Side-chain replacements in a minibinder against a Salinisphaera thioesterase domain-containing protein

A surface that mixes greasy side chains with charged ones, partly on helices and partly on loops, poses a double problem: a binder must shield the hydrocarbon from water while leaving each charge solvated or paired. The site considered here is of this kind, and belongs to a thioesterase domain-containing protein from Salinisphaera. The binder is a helical protein of 90 residues. All structures and effects on binding described here come from computation, not from experiment.

The target sequence, which may be one domain of the protein, is: MADNIDKTDPAVRREIAQRFTAAIPHNHAIGLVLVDAGPPAVHTRLAYREAFLGDVEAGLWHTGVATTAADSSCGLAAFLAVPGLEAVATLDLRMDYLRPAVAGRDLDVVARCHHVTGHVAFVTAVLHQGDPDRPTARCTASFMRTGGSVLA

The starting binder is: SEFFLNFLLFFLDFGFLNFFRKYFKGSFEDFVEALKAEASEDHQKFFDKIAKALLEYEKNGGDEKEYKKFKKKAEKAAKEFEEYYKKNNQ

Modelled complex:
């Protein structure tokens, strides 16, 4: 698998990213969709729903929803950066919440895998609601390269 | 367990097979052999059945009609393996 699929090809990245975003049950359940697969980054979007609010009166998204979107998007970025169909698993994920995400606006995640070792992929992401220069959060994550295929 | 059925629905859908046919460097037979090589030792017999069904699907034209026939065979194989695995891991 690793030598037969070129994951630097934008068309291959788009096909893989689209299928993995759609096929993961919790992504489907929350409505996480792919906007762009890059390279160099992946861009996903989570459409606003009232169910996502943690503070209904203030109209603020639950931070757990943002964390979930970030974990999924960073995992996708890591998966695209490792060879073949090697499965990855979250080792560590840190969210810096910078400003509240507000009701009525979608949540965008832009995740980039910037370093891959023999065992770990390192990813950063920015979360925003339309202006990437005014992020709602930043994410730093690491993923274990499991050595096994998602097919096994 | 339902992991074999979920495997089929997630990775061997018609669109994913078309993706591999388009972007995999090699023949469809090479792809099927690579797929078998990805399988863990415990799942080899199940993947052998899937591989045979995939080769038949391609031989018969590899269209959506043939995919539906493959899917039925693959689902049957998954149920049989699930029952076998459950029975032997009591």

Each step makes one or two replacements in the working design, meaning the best binder up to that point.

Step 1 makes p.Phe19Leu in the binder's second helix, and predicted affinity is lower. Phe19 rests against target Val12 and Glu15, whereas the leucine variant cannot be placed reliably on the target. The smaller side chain may cover too little surface in this starting context, and it is not kept.

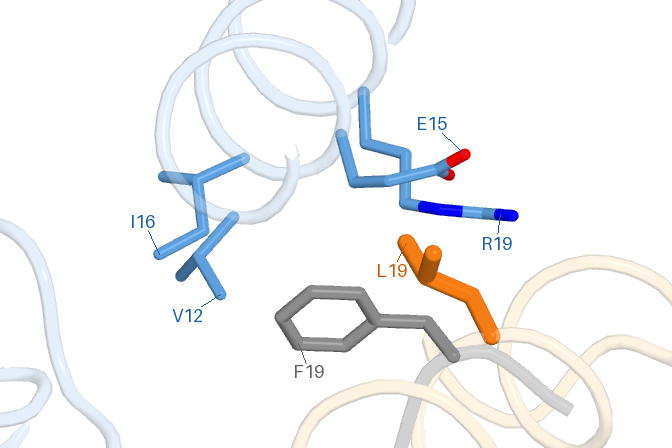
The p.Phe19Leu variant laid onto the earlier pose, with the old side chain gray, the new one orange, and target Val12, Glu15, Ile16 and Arg19 blue. The close-ups each come from a single predicted structure, whose polar contacts are dashed; the text follows the consensus of the predictions, so the two can differ.

In step 2, p.Glu38Arg in the third helix lowers predicted affinity. Glu38 lies against target Met1, Ser149 and Leu151 and forms a hydrogen bond with Ser149. Arginine is longer, opposite in charge and unable to accept such a bond through its side chain, which may be why no dependable binding arrangement emerges. Glu38 stays.

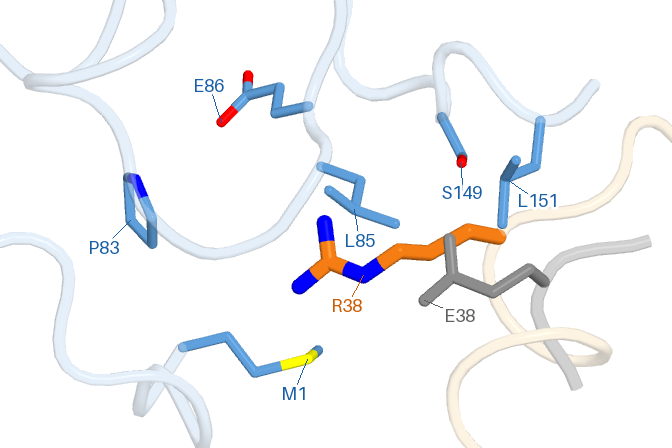
The p.Glu38Arg replacement, with target residues including Met1, Ser149 and Leu151.

Step 3 tries p.Phe19Lys, for which predicted affinity is lower. The variant's position on the target is uncertain. Lysine might in principle pair with target Glu15, but a flexible charged chain is probably a poor substitute for the ring that covers target Val12. The working design is unchanged.

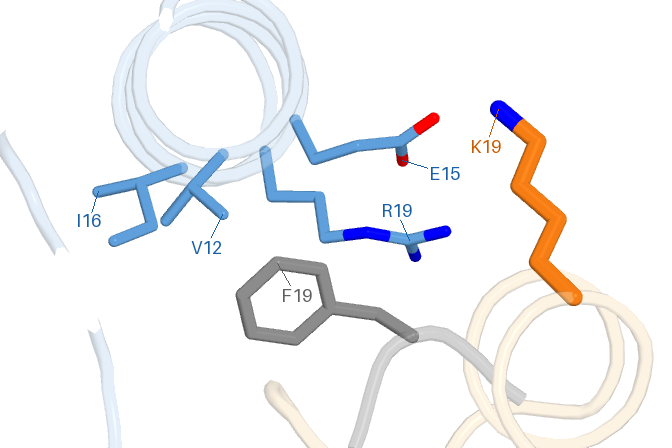
The p.Phe19Lys variant laid onto the earlier pose, beside target Val12, Glu15, Ile16 and Arg19.

Step 4 combines p.Phe11Val in the first helix with p.Ser40Trp in a loop, giving lower predicted affinity. Binder Phe11 contacts target Phe20 and Leu151, while binder Ser40 only grazes target Ala152. The variant yields no trustworthy complex. Either lost reach at position 11 or added bulk at position 40 could be responsible, and both replacements are dropped.

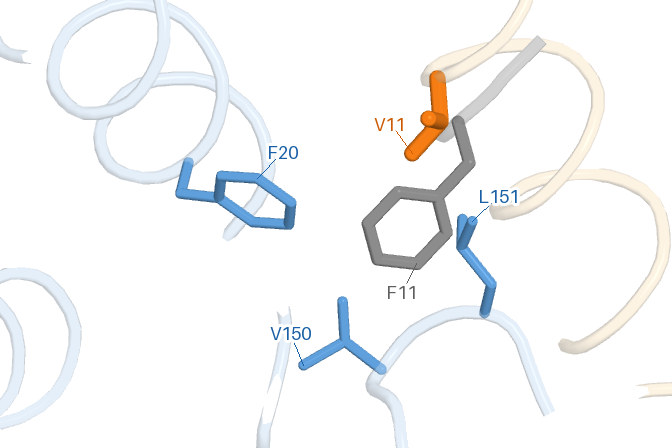
The p.Phe11Val replacement, with target Phe20, Val150 and Leu151.

Step 5 combines p.Gly15Arg in the second helix with p.Ala39Met in a loop, and predicted affinity is much higher. Gly15 scarcely meets target Arg19; Arg15 forms a salt bridge with target Glu15, although it also approaches the like charge of Arg19. Ala39 has no persistent contact, whereas the longer Met39 reaches target Leu151. Elsewhere, binder Glu2 gains contact with target Pro25, and binder Phe3 with target Phe20 and Ala23. Binder Phe11 loses its earlier contacts, and binder Lys25 its backbone-to-backbone hydrogen bond with target Asn4. Both the ion pair and the added nonpolar contact plausibly help, but their shares cannot be separated here. Both replacements enter the working design.

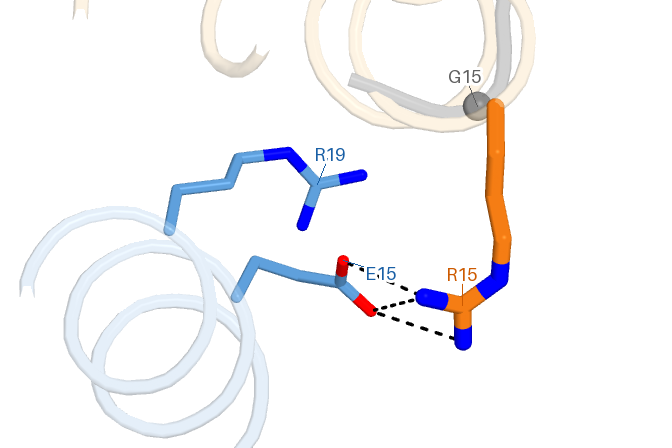
The p.Gly15Arg replacement near target Glu15 and Arg19, with the old binder laid onto the new pose.

With p.Leu8Phe and p.Phe10Asn, both in the first helix, step 6 has lower predicted affinity. Leu8 makes only glancing contact with target Leu151, and Phe8 finds no steady partner. Phe10 covers target Arg19, Ala22 and Ala23 and makes a backbone hydrogen bond to Arg19, while Asn10 merely brushes that arginine. The new contacts of binder Glu2 and Phe3 also disappear. Losing the ring at position 10 is the likelier cause, though it is not tested alone. Neither replacement is retained.

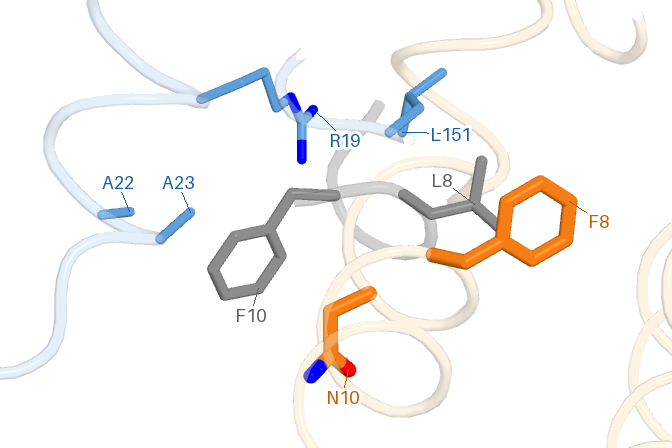
The p.Leu8Phe and p.Phe10Asn replacements, with target Arg19, Ala22, Ala23 and Leu151.

Step 7 makes p.Met39Ser, and predicted affinity is much lower. Serine hardly reaches target Leu151, and binder Glu2 and Phe3 again lose the contacts gained in step 5, even as some of the starting contacts return. Because binder Arg15 is still present, the result points to a real contribution from Met39, whose long nonpolar chain may help seat the whole binder. Methionine stays.

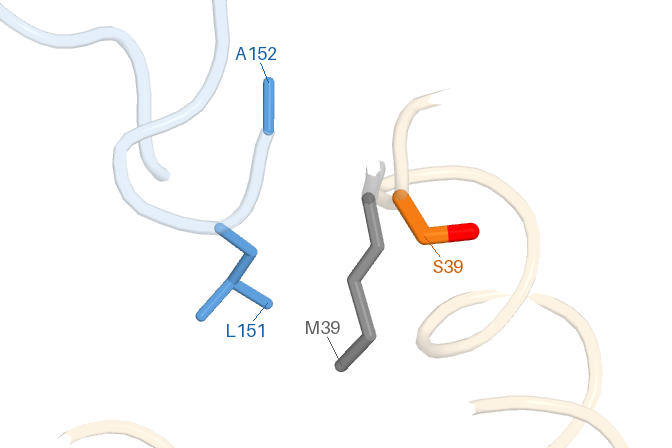
The p.Met39Ser replacement, with target Leu151 and Ala152.

Step 8 pairs p.Phe19Leu with p.Tyr23Lys in the second helix, giving higher predicted affinity. Leu19 keeps the contacts that phenylalanine makes with target Ala11, Val12 and Glu15. Lys23 preserves the tyrosine's contact with target Val12 and adds a salt bridge to target Asp9, an arrangement suited to a hydrocarbon stem with a positive tip. Binder Leu8, Phe11 and Arg15 also settle against target Leu151, Ile5 and Glu15, respectively. Leucine alone is unfavorable in step 1, so the lysine may supply the gain, but the surrounding design has also changed since then. Both are carried forward.

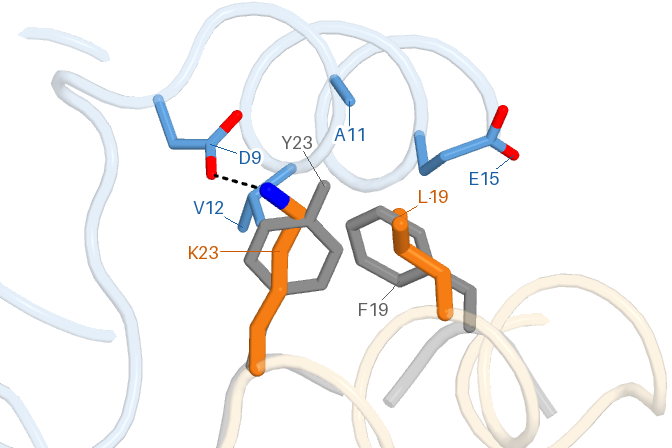
The p.Phe19Leu and p.Tyr23Lys replacements, with target Asp9, Ala11, Val12 and Glu15.

In step 9, p.Phe7Tyr and p.Phe10Trp in the first helix together lower predicted affinity. Phe7 sits among target Arg19, Phe20, Ala23, Leu85, Val150 and Leu151, of which Tyr7 retains only Phe20, Ala23 and Val150. Trp10 reproduces the contacts of Phe10, while binder Phe3 shifts from target Phe20 and Ala23 to Pro25. A hydroxyl may fit badly in the largely nonpolar surroundings of position 7, although the larger indole could also disturb the helix. The pair is discarded.

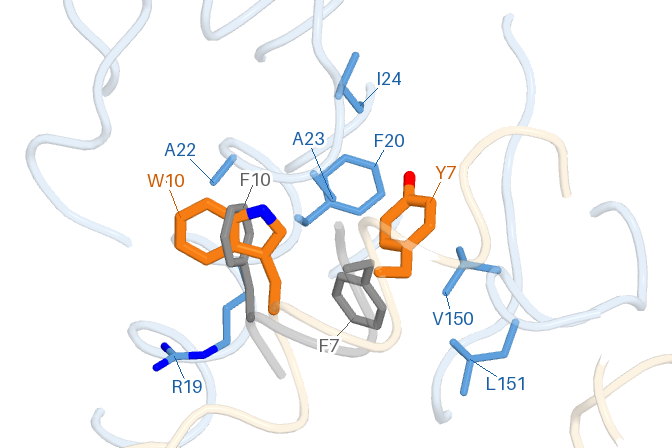
The p.Phe7Tyr and p.Phe10Trp replacements, with target residues including Arg19, Phe20, Ala23 and Val150.

Step 10 makes p.Phe11Leu, and predicted affinity is higher. In the working design Phe11 leans on target Ile5, whereas Leu11 only skims target Ile16 and Arg19, so the local contacts do not explain the gain. Leucine may let the binder settle differently, since binder Phe31 now meets target Met1 and binder Ser40 meets target Ala152. The replacement is kept.

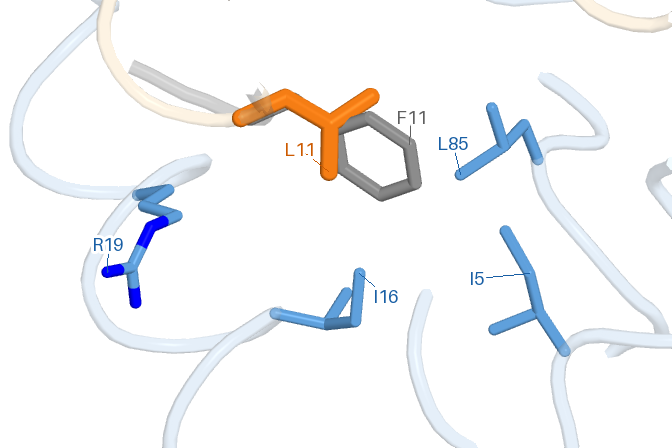
The p.Phe11Leu replacement, with target Ile5, Ile16, Arg19 and Leu85.

For p.Phe3Asp near the start of the first helix, step 11 gives much lower predicted affinity. Phe3 occupies a hydrophobic patch formed by target Phe20, Ala23, Ile24 and Val150. Asp3 makes no lasting contact, as expected of a short carboxylate that is costly to remove from water. Binder Glu2 also leaves target Pro25, and binder Asn6 loses its hydrogen bond to the backbone of target Ala23. Phe3 is retained.

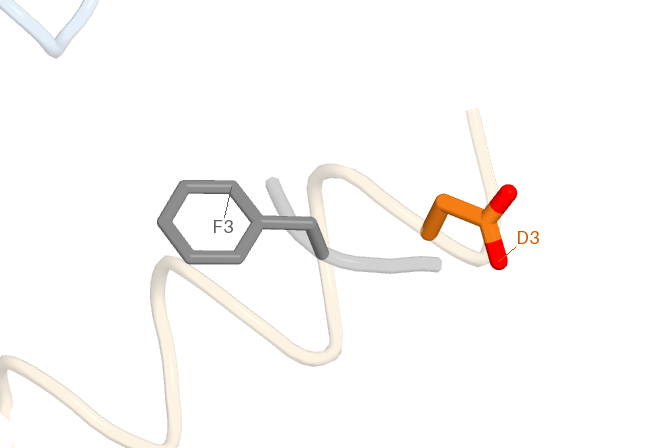
The p.Phe3Asp replacement, with the old binder laid onto the new pose and no target residue near enough to draw.

Step 12 introduces p.Ala34Ile and p.Leu35Lys in the third helix, and predicted affinity is much lower. Ala34 lightly touches target Met1, and Leu35 lies against target Met1 and Leu151. No reliable placement is found for the variant. A charge between these nonpolar residues is a plausible cause, as is crowding by isoleucine. Neither is adopted.

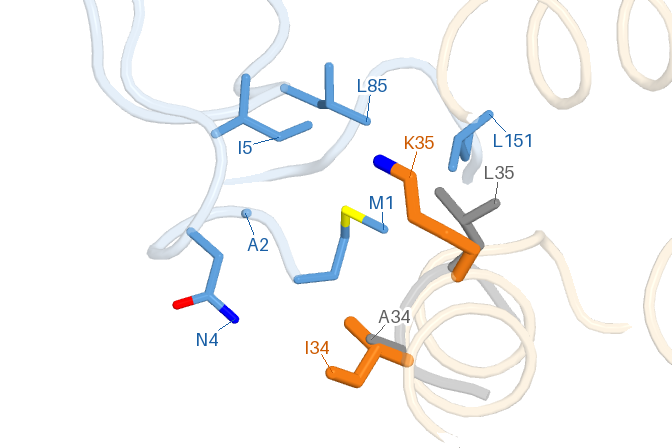
The variant carrying p.Ala34Ile and p.Leu35Lys laid onto the earlier pose, with target residues including Met1, Ile5, Leu85 and Leu151.

In step 13, p.His43Glu in the fourth helix makes predicted affinity much lower. His43 hydrogen-bonds to the backbone of target Leu151 and Ala152, with which Glu43 has only marginal contact. Histidine can donate a hydrogen bond to a backbone carbonyl and ionized glutamate cannot, which probably accounts for the loss. His43 remains.

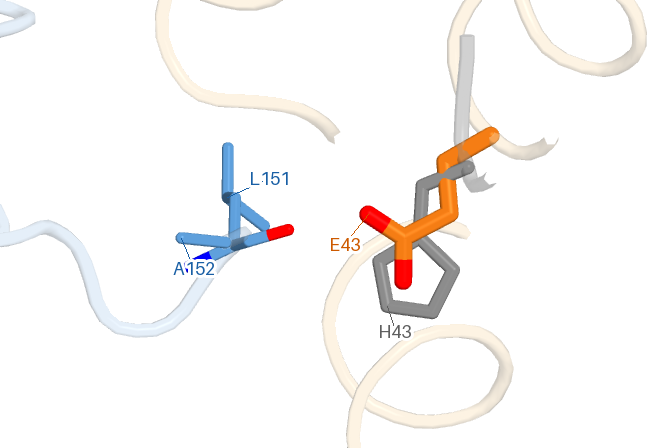
The p.His43Glu replacement, with target Leu151 and Ala152.

Step 14 makes p.Phe20Met in the binder's second helix, with higher predicted affinity as the result. This phenylalanine has no stable target contact in the working design, whereas Met20 reaches target Ile5, perhaps because a flexible chain can bend where a ring cannot. Binder Lys25 also regains backbone hydrogen bonding with target Asn4, although binder Leu35 parts from target Leu151. Met20 joins the working design.

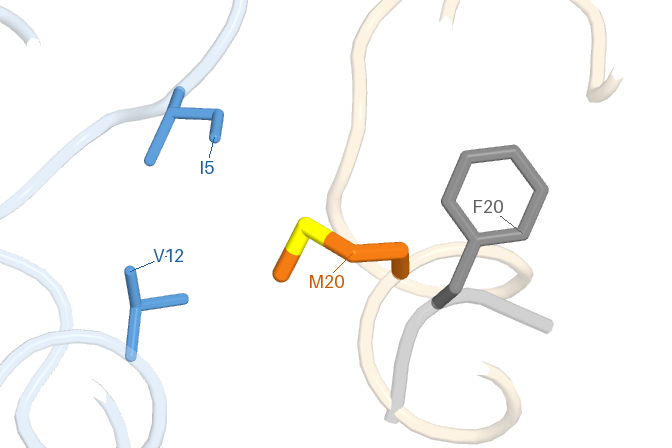
The binder's p.Phe20Met replacement, with target Ile5 and Val12.

Step 15 makes p.Glu58Leu in the fourth helix, and predicted affinity is lower. Neither side chain engages the target, so direct contacts offer no explanation. The effect may be indirect: binder Met20 moves from target Ile5 to Val12, and binder Phe24 also loses Ile5. Glu58 stays.

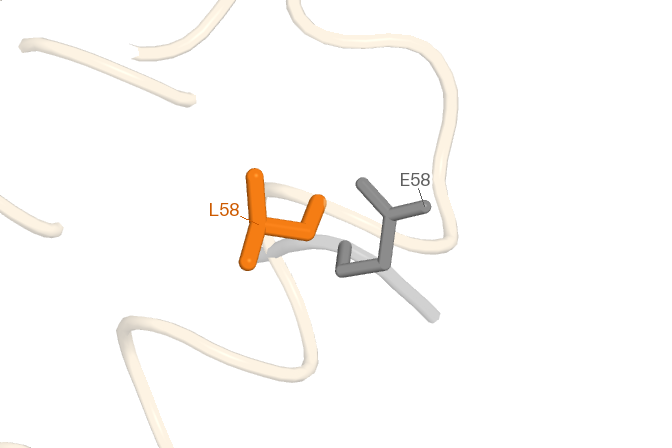
The p.Glu58Leu replacement, with no target residue close enough to be shown.

The best design overall is the one from step 14, carrying p.Phe11Leu, p.Gly15Arg, p.Phe19Leu, p.Phe20Met, p.Tyr23Lys and p.Ala39Met. Its predicted affinity is much higher than that of the starting binder, and its interface is modelled with confidence.

Its sequence is: SEFFLNFLLFLLDFRFLNLMRKKFKGSFEDFVEALKAEMSEDHQKFFDKIAKALLEYEKNGGDEKEYKKFKKKAEKAAKEFEEYYKKNNQ

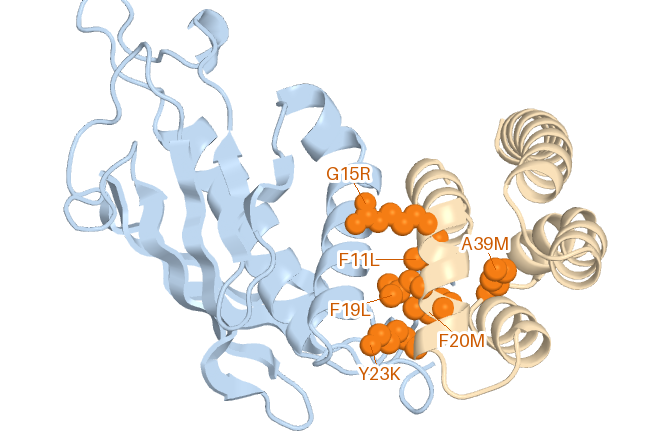
The whole final complex, with the target pale blue, the binder pale orange and the side chains that differ from the start as orange spheres.

The predictions favor a binder with a nonpolar center and complementary charges beside it. Phenylalanines at binder positions 3, 7 and 10 cover the target surface around Arg19, Phe20, Ala23 and Val150. Long, flexible nonpolar chains suit positions 39 and 20, where methionines reach target Leu151 and Ile5, and leucine is preferred to phenylalanine at position 11. Binder Asp13, Arg15 and Lys23 pair with target Arg19, Glu15 and Asp9, respectively. Hydrogen bonds hold the target's loops, with binder Glu38 at Ser149, binder His43 at the backbone of Leu151 and Ala152, and the backbone of binder Lys25 at Asn4.

The predictions disfavor aspartate at binder position 3, serine at 39, arginine at 38, glutamate at 43 and, away from the interface, leucine at 58. Position 19 appears to need a nonpolar side chain, with leucine faring well only alongside other replacements. Less certainly, because each was tried as part of a pair, they argue against adding polar or charged groups at positions 7, 10 and 35.